# Designing an antibody Fv against UPF0235 protein A3I40_04020

The target is UPF0235 protein A3I40_04020 from the Parcubacteria group: MKISVKVRTGAREEGVEEIDDNSFLVRVKAEPIDDKANKALLRVLARYFQVTPSVIKIIHGRSSKHKLIDVPLDNGQL

The starting Fv, numbered sequentially along each chain, is: VH: QVQLVESGGGLIQPGGSLRLSCAVSGFTFRKGNMTWVRQAPGKGLEWVSVISQFGVIKYADSVVGRFTISRDNSKNTLYLQMNSLRAEDTAVYYCASNVPGFLVGKGLEYWGQGTLVTVSS VL: DIQMTQSPSTLSASVGDRVTITCRASQSVEDELAWYQQKPGKAPKLLIYDASKLQSGVPSRFSGSGSGTEFTLTISSLQPDDFATYYCQQEDVSRPNTFGQGTKVDIK

Here is the predicted structure of the unmutated complex.
Amino acid sequence: MKISVKVRTGAREEGVEEIDDNSFLVRVKAEPIDDKANKALLRVLARYFQVTPSVIKIIHGRSSKHKLIDVPLDNGQL
Amino acid sequence: QVQLVESGGGLIQPGGSLRLSCAVSGFTFRKGNMTWVRQAPGKGLEWVSVISQFGVIKYADSVVGRFTISRDNSKNTLYLQMNSLRAEDTAVYYCASNVPGFLVGKGLEYWGQGTLVTVSS
Amino acid sequence: DIQMTQSPSTLSASVGDRVTITCRASQSVEDELAWYQQKPGKAPKLLIYDASKLQSGVPSRFSGSGSGTEFTLTISSLQPDDFATYYCQQEDVSRPNTFGQGTKVDIK
């Protein structure tokens, strides 16, 4: 599943808002320094989609607030 | 007002099968992550299974291969198909959920009253 | 699987006491931990999520703290309504979301 994500950094609370089908606004507490915001983003998305963080891939826009991300939903557990 | 109502519990012999249902109202069901939690009489809570709003499914080791979680979003209903039942599956089975709106990781916010499953000769 | 171990298993306390319950995870769960209260014959009730966030409608005498592997639920001044069993639960999406074994808070 490929999704469009707009990232807001430095937020007071972390969360995911669905804008439309496959388009999301994600808030993270981390600042946009180094790779911390991307790590926080992947953790927040993993909790939202209920998949392991390591399977989520930033396809495009790694240094941008606007990202294209692949979230594999076939990550069955157990 | 959110309401989760379990049904389908009863007395069954070992090796038998039973299907539990959980009817949900008061939130947009397709947006809910749905969980089964069980509690043996006089014992603690045991997480059983979850099905996410996106269809991601996880099971406890104690039930994998025997239990099947499913949902029907058109009927606002969660299911648990229980096969090859054992005495240790005897418990009250709770339906529980979180609605993952903006906040992630909100714990199990809503609970049903539970339905009793007794597995005995 | 992550094992969640609560201590103590049972405690006796009086109204007005400060009560502390601990939960230890066998591996780090960061802040992905919830606390529940359960009374006999009733479903559990969510108290705390993300280790320290108070659920809506829960009295402010309840608080949670900790991260990683060690977590604490505190009741600052125990009330009659607080005699119950308390459970922690880890919510790491990579693993089964196991509960602790429970802590029963009895009247002294």

Nothing here has been tested in an assay; every structure and every effect on binding is a model's prediction.

## CDR-H3 and the neighboring VH loops

Is VH F102W likely to harm binding? No, it is predicted to be neutral, so the starting design stays. In CDR-H3, VH F102 lies against target E14, G15, V16 and R27, and its backbone hydrogen-bonds to that of V16. Tryptophan keeps all but the E14 contact, while VH G105 gains a backbone hydrogen bond to target R47. The larger ring seems to fit without adding much.

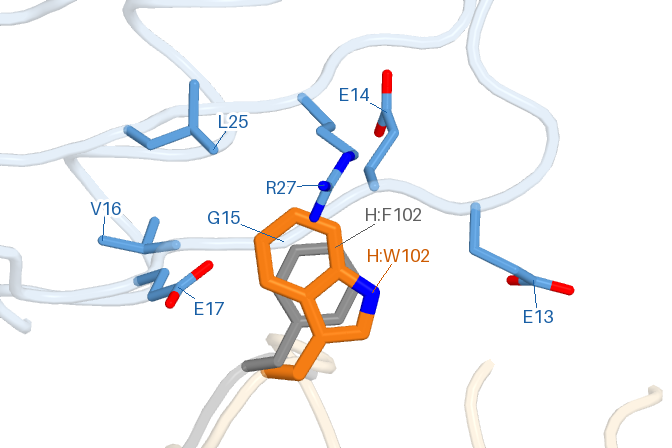
VH F102W beside target E14, G15, V16 and R27, with the old side chain gray, the new one orange and target residues blue. Dashes in these pictures mark polar contacts in a single prediction; some don't hold up in repeat predictions, and the text doesn't count them.

What do you think: does VH N33D/S52N/G105N push affinity up or down? Far down, the model predicts. Originally, VH S52 in CDR-H2 rests on target Q50, VH N33 in CDR-H1 grazes it, and VH G105 grazes target R47. The mutant cannot be placed with confidence, so there are no new contacts to show which mutation matters.

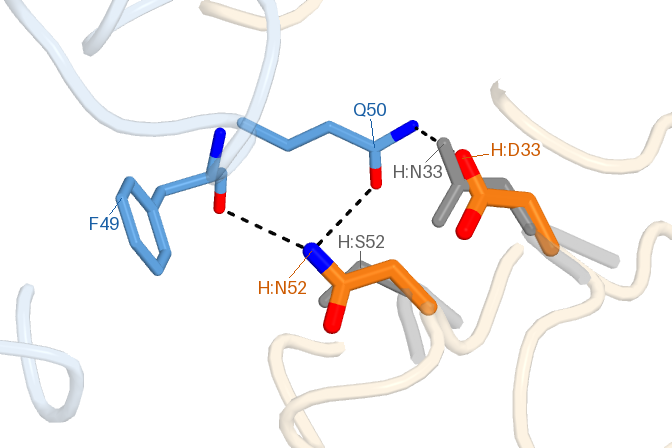
VH S52N and N33D near target F49 and Q50.

Does VH N33G/V56Y with VL D50E bind more tightly than the best design so far? No, it is predicted to bind far less tightly, again without a reliable pose. VH V56 had fitted against the hydrophobic target V51 and L73, and VL D50 in CDR-L2 had formed a salt bridge with target R47. A bulky ring or a longer acid might upset these fits, as might the flexible glycine.

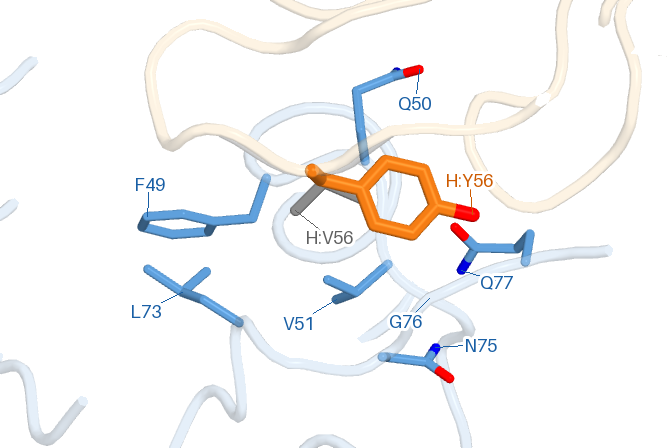
VH V56Y laid onto the earlier design's pose, near target V51 and L73.

True or false: VH K58E would outperform the best design so far. False, its predicted binding is far poorer, with no dependable placement on the target. VH K58 in CDR-H2 only brushes target Q50, Q77 and L78, so its contacts do not explain the damage. Even a residue at the rim can matter.

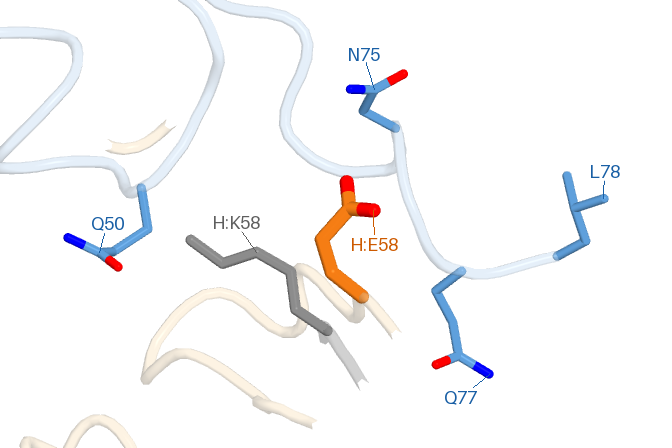
VH K58E near target Q50, Q77 and L78.

## Around target Q50 and R47

Is VH N98W likely to be harmful to binding? No, the model finds it beneficial, and it becomes the best design so far. The CDR-H3 asparagine makes no lasting contact, whereas tryptophan reaches target Q50. Its broad ring probably fills unused space and covers part of the glutamine.

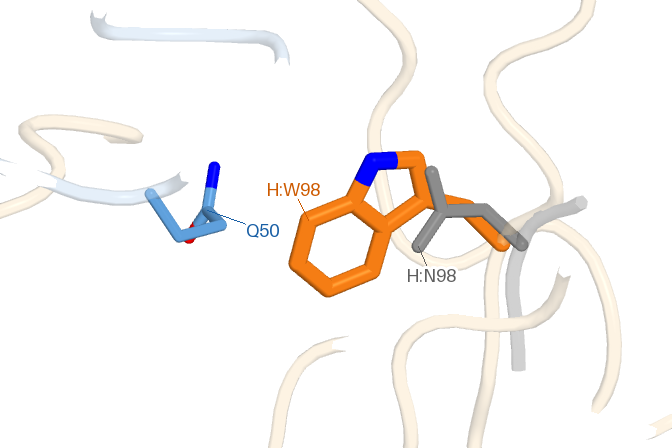
VH N98W beside target Q50.

Would you expect VH G105Q to raise or lower affinity? The prediction is lower, so the mutation is set aside. Glutamine lies against target R47, which glycine only skimmed, and VH Y59 gains a backbone hydrogen bond to target Q77. These added contacts do not account for the decline.

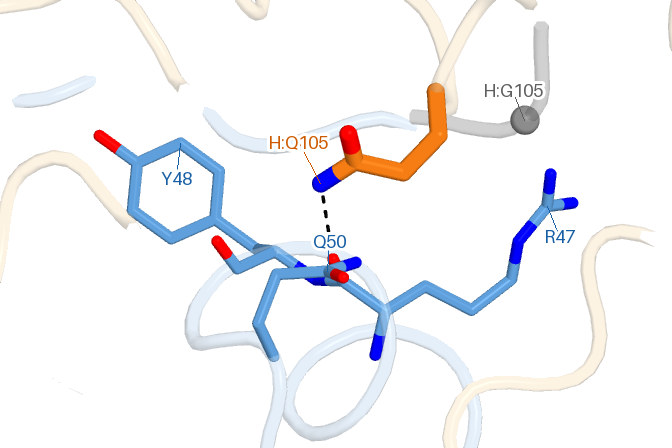
VH G105Q near target R47, Y48 and Q50.

Does VH I51L/K58G with VL E91R hold the target more tightly than the best design so far? No, less tightly, by prediction. The VH positions lose faint contacts with target L78 and Q50. In CDR-L3, VL E91 has a salt bridge to target R47 in the best design so far, which arginine cannot supply. VL R95 gains hydrogen bonds to target Q50, and VL V93 shifts from Q50 to V51. Placing a positive charge near target R47 is one plausible cost.

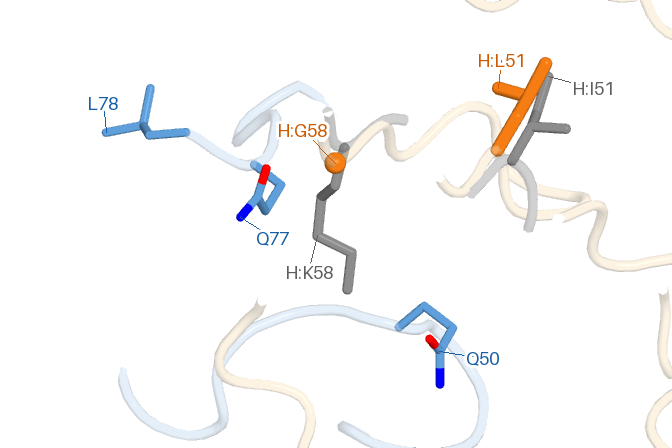
VH K58G and I51L near target Q50, Q77 and L78.

True or false: VH N33S/F102W would beat the best design so far. False, it is computed to fall far short, and its pose is uncertain. Beforehand, VH F102 lies along target G15 to E17 and R27. Since VH F102W alone was neutral, suspicion falls on VH N33S, although that earlier comparison lacked VH W98.

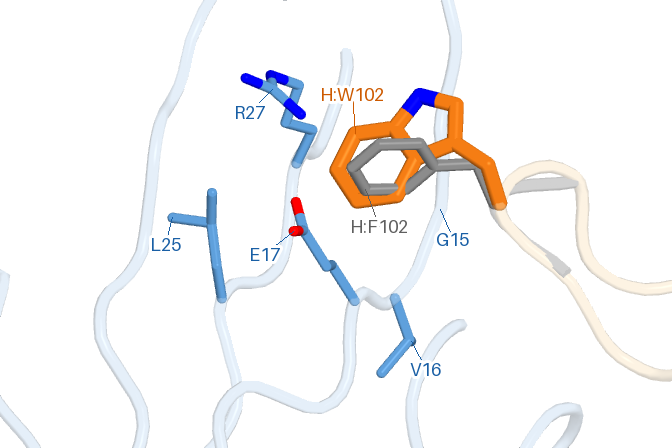
VH F102W near target G15, V16, E17 and R27.

Is VH I57L/G105M likely to hurt binding? Yes, it is predicted to. In CDR-H2, leucine stays as peripheral as isoleucine, just reaching target N75 and Q77. Methionine settles against target R47, but the salt bridge from VL E91 to R47 disappears, as does the contact of VH L103 with target E13. Methionine may compete for space around the arginine, though its effect is not isolated.

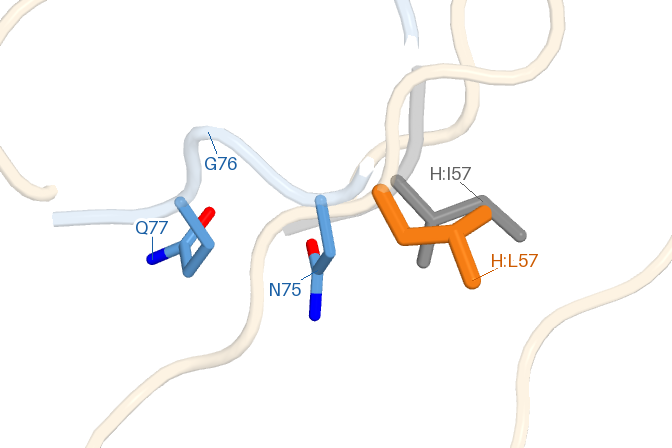
VH I57L near target N75, G76 and Q77.

Which way would you say VH K31H/G55S moves affinity? Down, in the model. VH K31 in CDR-H1 forms a salt bridge with target E18, and histidine, shorter and mostly uncharged, loses it. Serine drops the glycine's slight contact with target Q77 and L78. VH F102 also leaves target R27, and VL V93 leaves target Q50. The missing charge pair is a reasonable suspect among several.

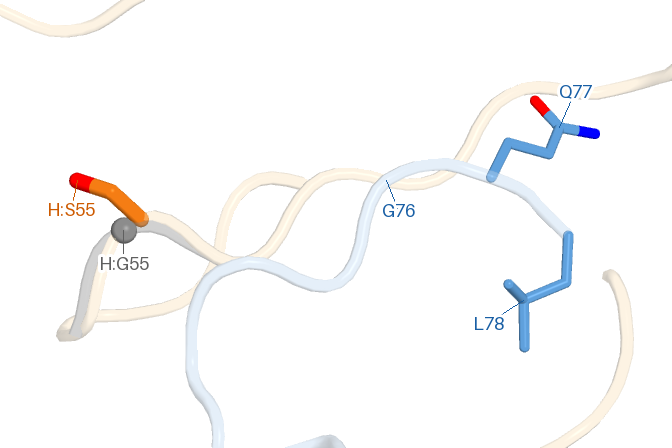
VH G55S near target G76, Q77 and L78.

Does VH G105Q with VL R95N/N97Y bind more tightly than the best design so far? Yes, it is predicted to, and all three mutations are carried forward. VH Q105 now hydrogen-bonds to target Q50. So does VL Y97 in CDR-L3, where asparagine had no stable contact. VL position 95 has none before or after, and the salt bridge from VL E91 to target R47 is lost.

A glutamine amide can both donate and accept hydrogen bonds, so target Q50 suits a pair of polar partners. Because VH G105Q alone was unfavorable, the gain apparently depends on the VL mutations.

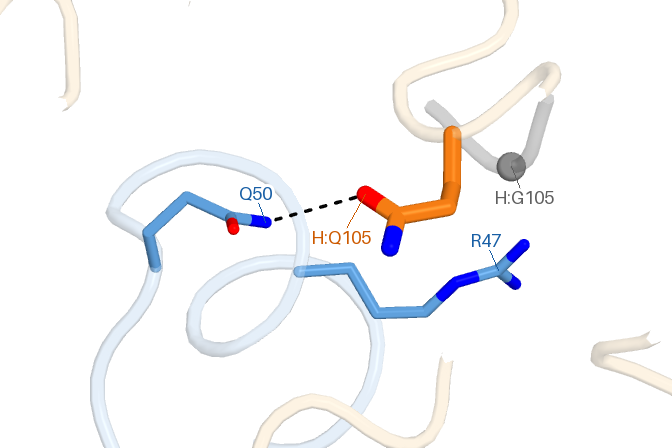
VH G105Q near target R47 and Q50.

## CDR-L1 and the VH side of the interface

True or false: VH N33K/F102L with VL E32D would outperform the best design so far. False, it is predicted to do far worse, and no trustworthy pose emerges. Leucine removes the ring that VH F102 laid against target E13 to G15 and R27. Aspartate shortens VL E32 in CDR-L1, which paired with target R43 and R47. Either could matter, but every mutant that alters VH N33 has lost its pose, hinting that this asparagine supports the binding loops.

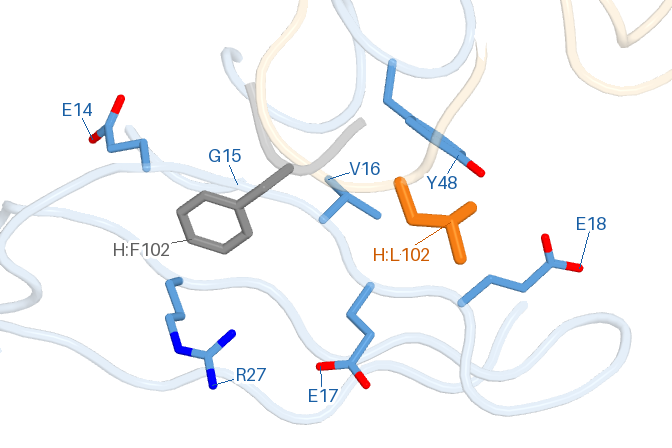
VH F102L laid onto the earlier design's pose, near target E14, G15, V16 and R27.

Is VH F54Y with VL E32Y likely to impair binding? No, it is predicted to help, and this becomes the best design so far. In CDR-H2, VH Y54 keeps phenylalanine's contacts with target Y48, F49 and L73 and adds M1, while VH Q53 gains a hydrogen bond to Y48. VL Y32 lies against target R43 and R47 and hydrogen-bonds to R43.

The salt bridges of VL E30, D31 and E32 to these arginines vanish, along with the backbone bond from VH F102 to target V16. An aromatic face against arginine may be worth more than exposed charge pairs, but the two tyrosines share the credit.

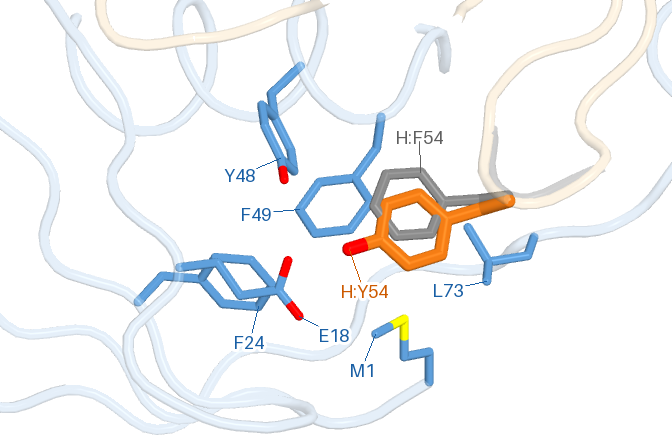
VH F54Y among target M1, Y48, F49 and L73.

What is your guess for VL Y32N/N95R: affinity up or down? Down, according to the prediction. VL N32 hydrogen-bonds to target R47 but gives up the ring's packing and its bond to R43, and VL R95 finds no steady partner. VH Q105 loses its bond to target Q50 and VL V93 leaves target Q50 and V51, although VH F102 regains its bond to target V16. Asparagine is probably too small to cover both arginines.

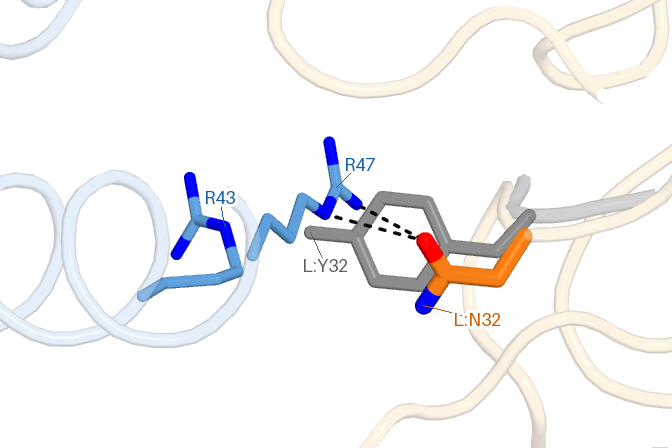
VL Y32N beside target R43 and R47.

Does VH G32A with VL Y32N/N95R bind more tightly than the best design so far? No, its modelled binding is weaker. VH position 32 in CDR-H1 stays clear of the target as either residue. VL N32 now only grazes target R47, VL R95 skims target L78, and the bond from VH F102 to target V16 returns again. The alanine does not rescue the VL pair.

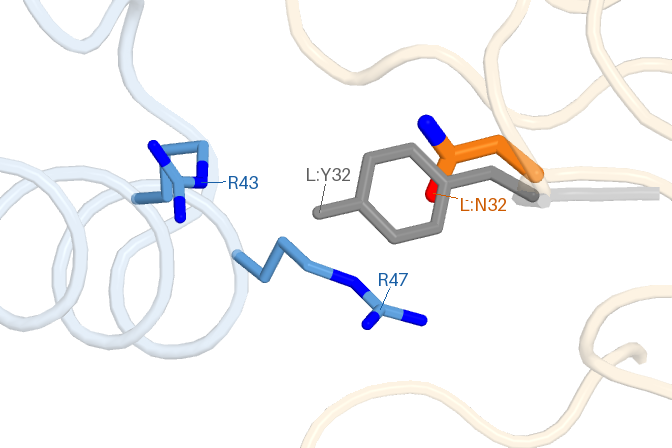
VL Y32N near target R43 and R47.

True or false: VH G55A/K58V would bind better than the best design so far. False, the model puts it far behind. VH A55 makes no steady contact, and VH V58 rests on target N75, where lysine brushed Q77. Elsewhere, VL Y32 loses target R43 and VL V93 loses target V51, while the bonds from VL E30 to target R43 and VH F102 to target V16 return. Such distant changes suggest that the whole Fv shifts.

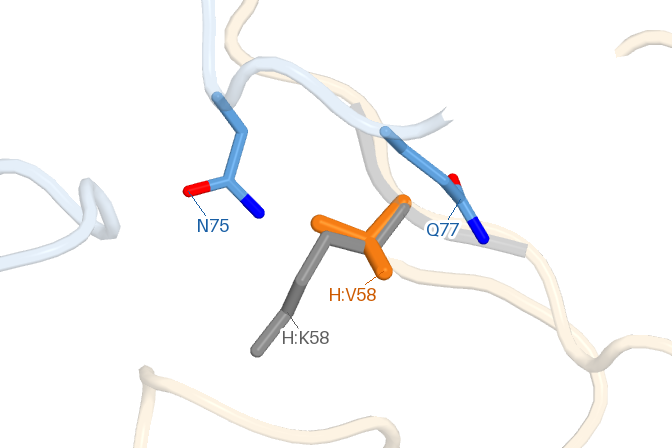
VH K58V near target N75 and Q77.

Is VH I57S/F102Y likely to be harmful to binding? Yes, the prediction is unfavorable. VH S57 hydrogen-bonds to target N75, which isoleucine scarcely reached. VH Y102 keeps target R27, trades E13 for G15 and restores the backbone bond to V16. VH K58 gains target L78 and VL V93 gains target R47, but VH Y54 loses target Y48 and VL V93 loses target V51. The new contacts may not repay that lost hydrophobic packing.

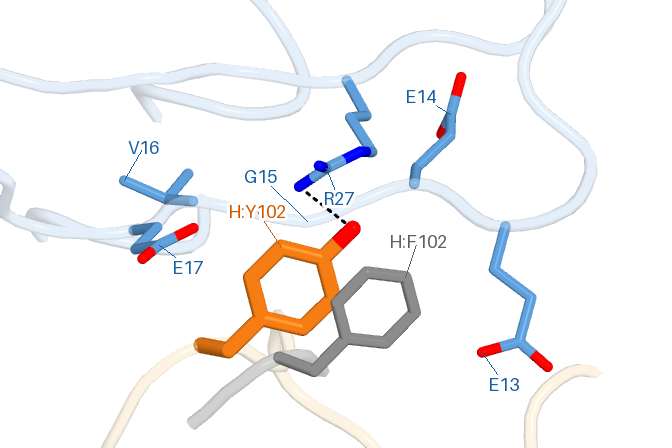
VH I57S's companion mutation, VH F102Y, near target E13, G15, V16 and R27.

## The interface as a whole

The best design overall carries VH F54Y/N98W/G105Q and VL E32Y/R95N/N97Y. It has a confidently modelled interface and is predicted to bind far better than the starting Fv.

Its sequence is: VH: QVQLVESGGGLIQPGGSLRLSCAVSGFTFRKGNMTWVRQAPGKGLEWVSVISQYGVIKYADSVVGRFTISRDNSKNTLYLQMNSLRAEDTAVYYCASWVPGFLVQKGLEYWGQGTLVTVSS VL: DIQMTQSPSTLSASVGDRVTITCRASQSVEDYLAWYQQKPGKAPKLLIYDASKLQSGVPSRFSGSGSGTEFTLTISSLQPDDFATYYCQQEDVSNPYTFGQGTKVDIK

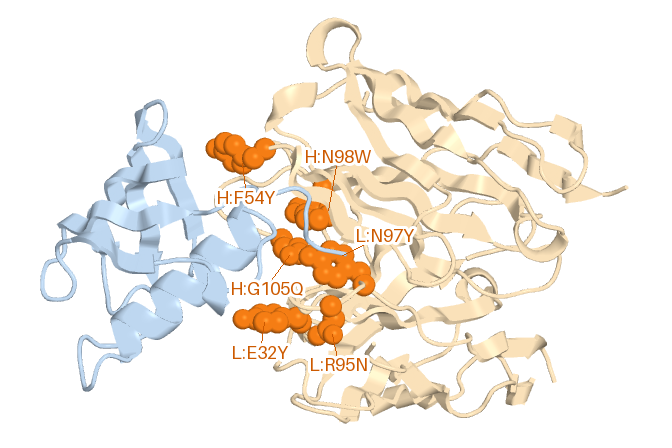
The final complex, with the target pale blue, the binder pale orange and side chains that differ from the start as orange spheres.

The predictions favor surrounding target Q50 with both packing and polar partners. VH W98, VH S52 and VL V93 lie against it, while VH Q105 and VL Y97 hydrogen-bond to it. Only VH W98 shows its benefit in isolation.

They also favor aromatic and hydrophobic side chains over target Y48, F49, V51 and L73, supplied by VH Y54, V56, P100 and V104. At target R43 and R47, the preferred design combines a ring, VL Y32, with an acid, VL D50. Near target E13 and R27, it keeps the aromatic VH F102, and VL K53 pairs with E13.

The predictions argue against replacing VH N33, G55, I57 or K58, or shrinking VL Y32, although of these only VH K58 was changed alone. They also discourage enlarging VH G105 without the accompanying CDR-L3 mutations, and adding hydrogen bonds at the rim at the expense of central packing.